Client: What does a binder have to offer a site that mixes exposed greasy side chains with charged ones?

Consultant: It has to cover the nonpolar patches without leaving the nearby charges buried and unpaired. Here the site spans a loop and neighbouring helices of Avd, a diversity-generating retroelement protein from Chloroflexota. Every structure we discuss, and every verdict on binding, is computed rather than measured.

Client: The target sequence is: MSESPIFVKTYDLIQWLLPRTLKFSREYRFALAVPIQNHAFALQRCLIEAARANEKRETAYHLRQADVELTLLRYKIRLSRDLRVLNFQGYEHAGRLIDEVGRLLGGWMKQRGVDDAKAS

Our starting minibinder is: DDDDDDDFDLSMEELKEVAVLMKQNGIEVEYSDDKDEFQKALVKKYMIATGVDEDDEDDEELYKRYKKVLKLYLIVNRFNWLLPADQ

Predicted complex (target, then binder):
Amino acid sequence: MSESPIFVKTYDLIQWLLPRTLKFSREYRFALAVPIQNHAFALQRCLIEAARANEKRETAYHLRQADVELTLLRYKIRLSRDLRVLNFQGYEHAGRLIDEVGRLLGGWMKQRGVDDAKAS
Amino acid sequence: DDDDDDDFDLSMEELKEVAVLMKQNGIEVEYSDDKDEFQKALVKKYMIATGVDEDDEDDEELYKRYKKVLKLYLIVNRFNWLLPADQ
Repeated sequence: MSESPIFVKTYDLIQWLLPRTLKFSREYRFALAVPIQNHAFALQRCLIEAARANEKRETAYHLRQADVELTLLRYKIRLSRDLRVLNFQGYEHAGRLIDEVGRLLGGWMKQRGVDDAKAS
Repeated sequence: DDDDDDDFDLSMEELKEVAVLMKQNGIEVEYSDDKDEFQKALVKKYMIATGVDEDDEDDEELYKRYKKVLKLYLIVNRFNWLLPADQ
């Protein structure tokens, strides 16, 4: 059975984020780098839990939590650019990785009837 | 003074919140009933945790920079309504 694309893309996101956030200036380690890393791992955990859930309600709960984690990740990536901790090229690349996971997550949520009618 | 650090002063309640966040990151915290002493202690412990040499913890420019970063640290995490179970 082939691996679901969302898990592949979430792994790609984590694999890029970890070394990049370790290069953040040290004063932002706890304010930005660590929270960004935590959001990425929490996102992955939520997706795994959604895939292993036995009930539709439990699946929906974990997908909603994944969406929250991805949203918070987007906020902190944008803030990192605005504070010039992350350069424009890094911001754009992180954005592309996040958007790809978001597209797949949105499709999964729609498939399961987790209706968040957000246009993003 | 073009930068009156009062804009980055935290209340006693905010300092207690920052202390919780710091402990969650494994940073040793020193409590004080005096707000100014408490804030100074938290900023210095934060500086050390990020790798600032103990000999440099009294550097006024580094202190001012990290005081602003500590305020940011609180603000970033103050949207905790989006992170209900992380604590």

Every swap is in the binder and is compared with the running best. What do D3->E, T50->V and N80->D do?

Consultant: T50, in helix 3, rests against target R26 and F30, while D3 and N80 have no lasting contact. The set is predicted to be beneficial and becomes the running best. V50 keeps the same partners, and D80, in helix 4, forms a salt bridge with target K76 and touches target L72. Binder V69 loses target Y28. The new charge pair and a greasier neighbour for F30 are plausible reasons, though neither is isolated.

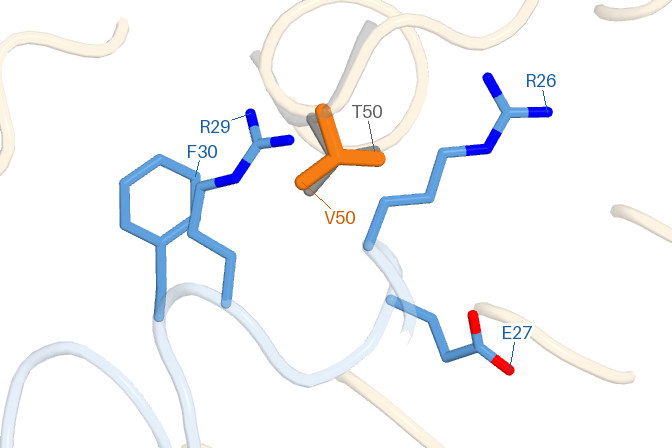
T50->V beside target R26, E27, R29 and F30, with the old side chain gray, the new one orange and the target blue. Here and below, any dashes link polar atoms that lie close in one sampled model; the text follows the consensus of the predictions, so the two can differ.

Client: What about Y46->E, L72->M and L83->M?

Consultant: Y46, in helix 3, lies against target F30 and hydrogen-bonds to the target's E27 backbone. In helix 4, binder L72 meets target Y28, A31 and L83, and binder L83 meets target L72 and Y75. The prediction is deleterious. E46 loses the hydrogen bond and only grazes F30, M72 loses Y28, and M83 just brushes Y75. Thinner packing probably outweighs a new hydrogen bond from binder N25 to the F30 backbone.

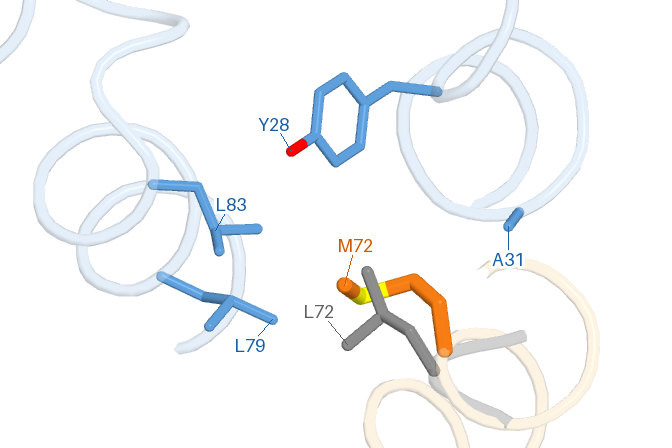
L72->M near target Y28, A31, L79 and L83.

Client: And D6->S, V20->K and L83->F?

Consultant: Of these, only L83 touches the target, at L72 and Y75. Together they are predicted to be deleterious. F83 keeps both partners, S6 and K20 make no contact, and binder L72 loses target A31. These small shifts do not reveal which swap is responsible.

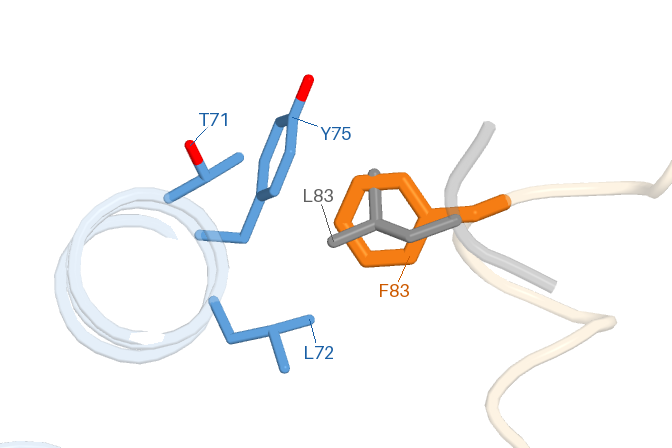
L83->F near target T71, L72 and Y75.

Client: Suppose we make V50->Q, G51->K and L83->H.

Consultant: V50 covers target R26 and F30, G51 hydrogen-bonds to R26 through its loop backbone, and L83 meets target L72 and Y75. This is predicted to be strongly deleterious, with no reliable placement of the binder and so no contacts to read. Two greasy side chains turn polar, and lysine may be repelled by R26.

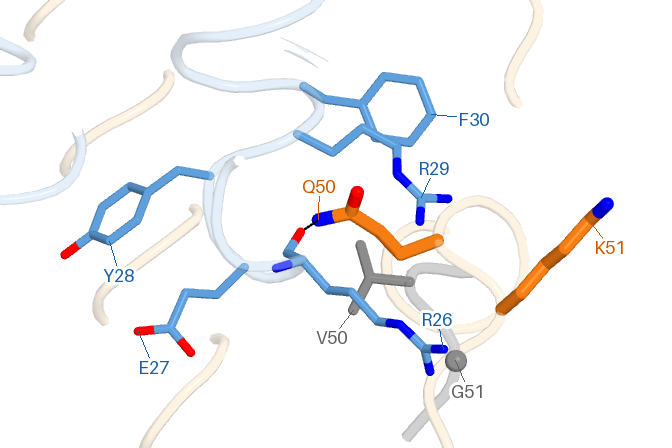
V50->Q and G51->K beside target residues R26 through F30.

Client: How do Y46->Q, V50->T and Y73->D fare?

Consultant: All three old residues surround target F30. Y46 also bonds to target E27, V50 touches target R26, and Y73, in helix 4, touches target A31. The predicted effect is severely deleterious, and the binding arrangement becomes uncertain. Threonine served at 50 in the start, so losing the two aromatic rings is the likelier cause.

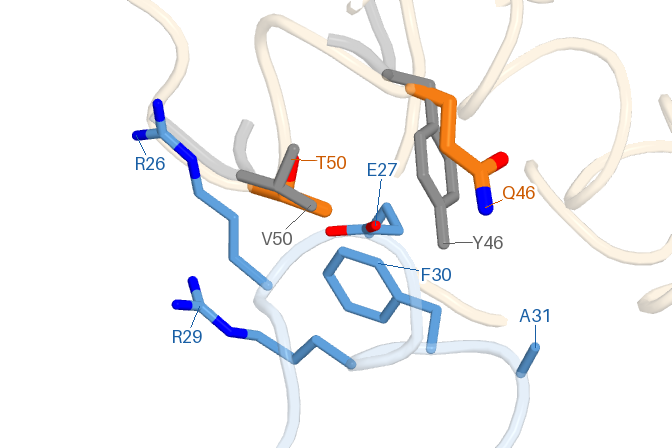
V50->T and Y46->Q near target R26, E27, F30 and A31.

Client: What happens with N25->K, Y73->F and L83->G?

Consultant: N25, in helix 2, and Y73 flank target F30, while L83 sits against target L72 and Y75. They are predicted to be highly deleterious, leaving no dependable complex. Glycine removes a packing side chain and tends to loosen helices, which could mask any effect of losing the tyrosine hydroxyl.

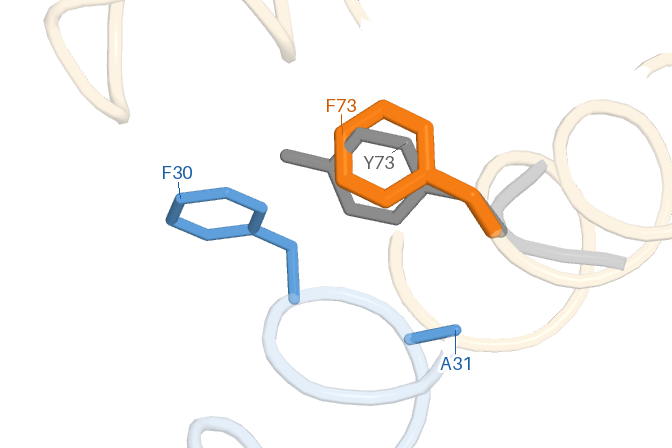
Y73->F beside target F30 and A31.

Client: Take A49->I, Y66->K and L72->I.

Consultant: A49, in helix 3, touches target F30, and Y66, in helix 4, lies along target E27. Binder L72 meets target Y28, A31 and L83. A large deleterious effect is predicted, and the binder finds no clear position. Isoleucine may crowd the space alanine fills, and its branch near the backbone makes it an imperfect substitute for leucine.

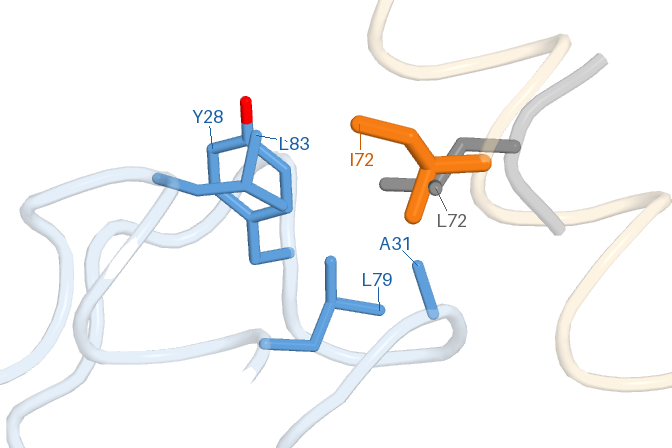
L72->I near target Y28, A31, L79 and L83.

Client: What of Q24->K and I75->F?

Consultant: Neither Q24, in helix 2, nor I75, in helix 4, holds on to the target. The pair is predicted to be neutral, so the running best stays. The new residues make no contact either. Binder F79 and L83 lose target Y75, which suggests those contacts are not decisive.

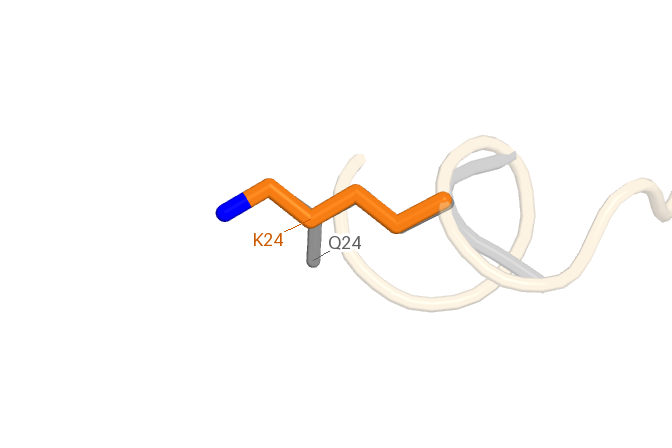
Q24->K, with no target residue near enough to draw.

Client: And I27->P, Y46->R and L72->I?

Consultant: I27, in a loop, joins Y46 against target F30, and binder L72 reaches target Y28, A31 and L83. This round is predicted to be strongly deleterious, with no trustworthy docking. Proline may reshape the loop, and arginine puts a charge where a ring covered F30.

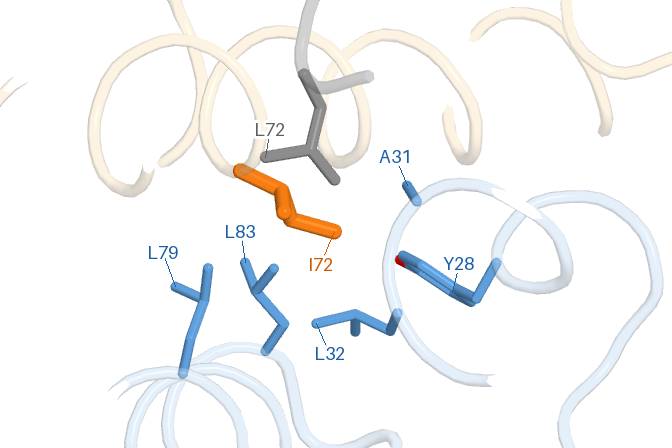
L72->I among target Y28, A31, L32, L79 and L83.

Client: Consider Y66->K, Y73->F and L83->E.

Consultant: Y66 touches target E27, Y73 target F30 and A31, and L83 target L72 and Y75. The set is predicted to be severely deleterious, and the complex is poorly defined. Glutamate likely suits that nonpolar patch badly. Lysine might be expected to pair with E27, but neither round containing it shows a benefit.

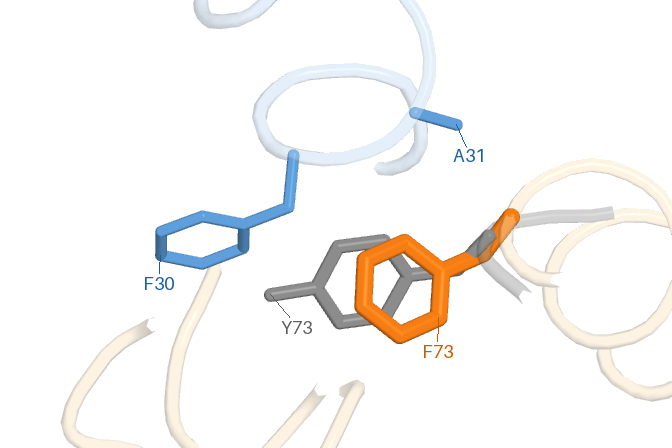
Y73->F next to target F30 and A31.

Client: What do Y46->P, D80->E and L83->F give?

Consultant: Y46 holds target E27 and F30, D80 pairs with target K76, and L83 meets target L72 and Y75. The predicted result is strongly deleterious, with no settled binding mode. Proline is the chief suspect, since it removes the ring and can break helix 3. That leaves the longer acid at 80 hard to judge.

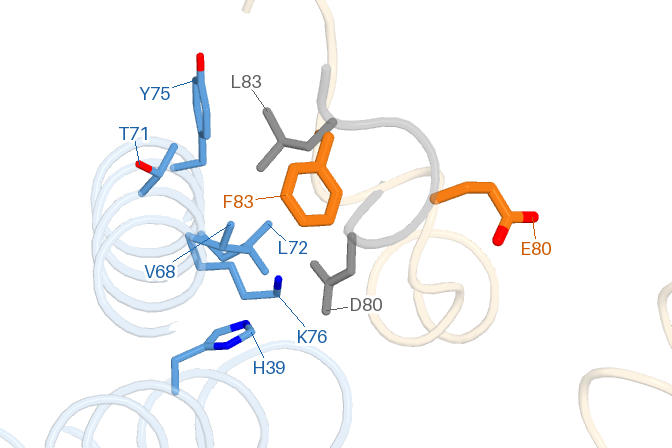
L83->F and D80->E, overlaid on the earlier design's pose, near target T71, L72, Y75 and K76.

Client: How about I27->D, L72->M and D80->W?

Consultant: I27 touches target F30, binder L72 meets target Y28, A31 and L83, and D80 makes the salt bridge to target K76. These swaps are predicted to be highly deleterious, and the binder cannot be placed with confidence. Tryptophan cannot form that salt bridge, and aspartate is probably a poor neighbour for F30.

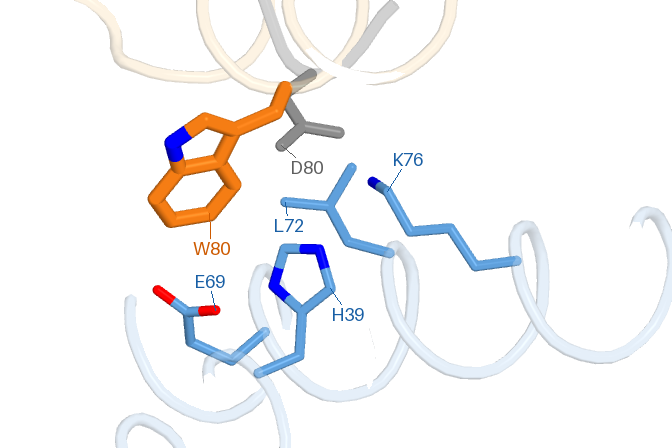
D80->W near target H39, E69, L72 and K76.

Client: And V50->Q, L72->I and D80->W?

Consultant: V50 lies on target R26 and F30, binder L72 on target Y28, A31 and L83, and D80 on target L72 and K76. Again the prediction is strongly deleterious, with no credible arrangement. Each swap has appeared in another losing set, but always in company, so the blame stays shared.

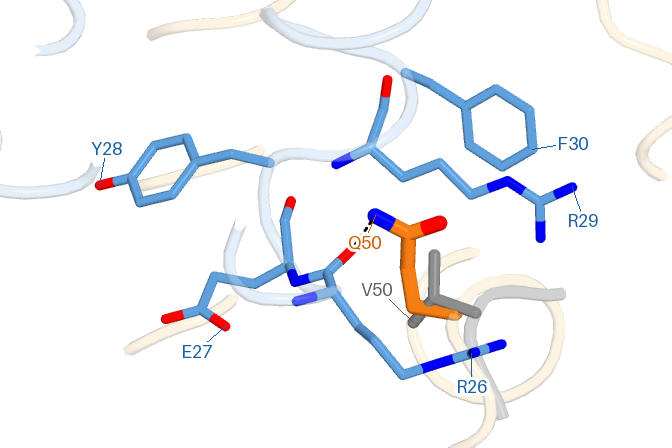
V50->Q beside target residues R26 through F30.

Client: What follows from N25->L and F79->M?

Consultant: N25 borders target F30, and F79, in helix 4, touches target Y75. The pair is predicted to be deleterious. L25 still meets F30, while M79 only skims target L72 and Y75. Extra grease near F30 is apparently no guarantee of a gain, but the contacts do not single out a cause.

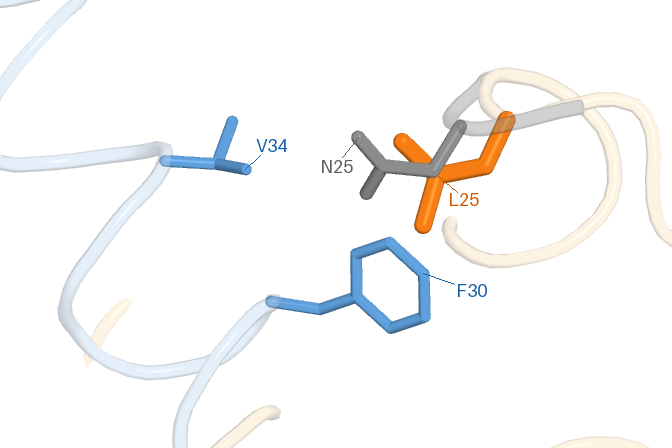
N25->L near target F30 and V34.

Client: What about L83->F with P84->Y?

Consultant: L83 meets target L72 and Y75, while P84, late in helix 4, has no lasting contact. This pair is predicted to be beneficial and joins the running best. F83 adds target T71. Y84 lies against target V68, E69 and L72 and hydrogen-bonds to E69, which suits a ring with a polar tip. Since F83 also appeared in losing sets, tyrosine is the likelier contributor, though it is never tested alone.

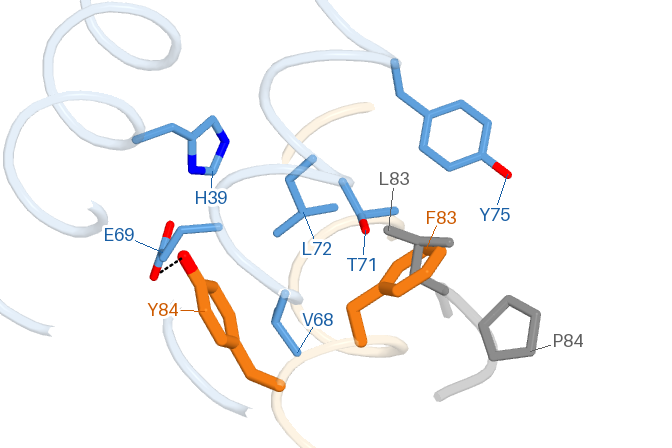
L83->F and P84->Y near target V68, E69, T71, L72 and Y75.

Client: And F79->M, W81->A and Q87->N?

Consultant: F79 now touches target L72 and Y75, W81 makes no contact, and the terminal Q87 meets target Q65 and V68. A beneficial effect is predicted, and all three are carried forward. M79 and A81 stay off the target, N87 only brushes target Q65, V68 and S120, and F83 gains target V68. The contacts explain this poorly, though smaller neighbours may let the helix end settle. M79 was in a losing pair earlier, so context matters.

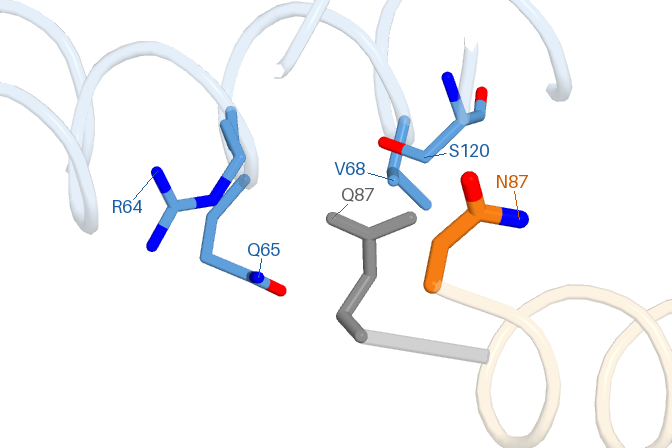
Q87->N near target R64, Q65, V68 and S120.

Client: What do Y46->K and L72->M do?

Consultant: Y46 still bonds to the target's E27 backbone and covers target F30, and binder L72 touches target Y28 and A31. The pair is predicted to be strongly deleterious, leaving the binder's position unresolved. Both swaps probably weaken the hold on the target loop. Every set altering either position has lost ground, although neither was changed alone.

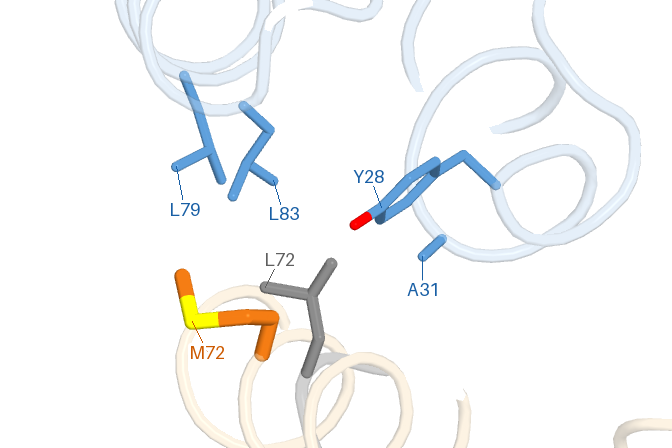
L72->M beside target Y28, A31, L79 and L83.

Client: Which design comes out best overall?

Consultant: The one carrying D3->E, T50->V, F79->M, N80->D, W81->A, L83->F, P84->Y and Q87->N. It is predicted to bind far better than the start, with a confidently modelled interface.

Its sequence is: DDEDDDDFDLSMEELKEVAVLMKQNGIEVEYSDDKDEFQKALVKKYMIAVGVDEDDEDDEELYKRYKKVLKLYLIVNRMDALFYADN

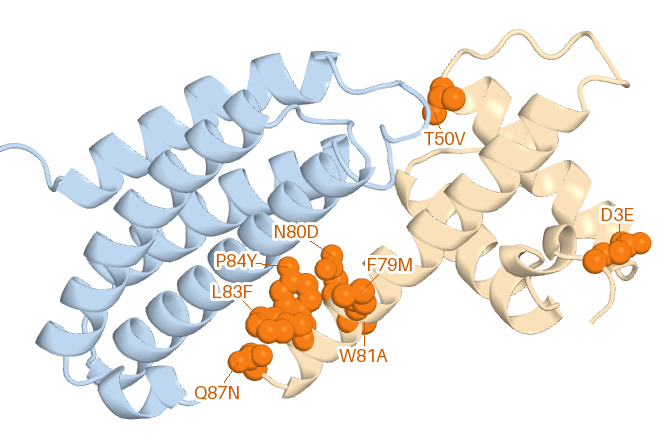
The whole final complex, with the target pale blue, the binder pale orange and side chains that differ from the start as orange spheres.

Client: So what does this target want from a binder?

Consultant: The predictions favor a largely nonpolar cradle for target F30, built from binder Y46 and Y73, aliphatic I27 and V50, and small A49, with N25 at its edge. They favor keeping the hydrogen bonds from Y46 to the target's E27 backbone and from the G51 backbone to target R26. Binder Y66 and V69 line target E27, and leucine at 72 fits target Y28 and A31.

Along the target helix, they favor aspartate at binder 80 opposite K76, phenylalanine at 83 over V68, T71 and L72, and tyrosine at 84 reaching E69.

They argue against charges or proline in the F30 cradle, replacing binder Y46 or L72, tryptophan at 80, and polar residues or glycine at 83. Because the swaps came in groups, these preferences are firmer for the two patches than for any single residue.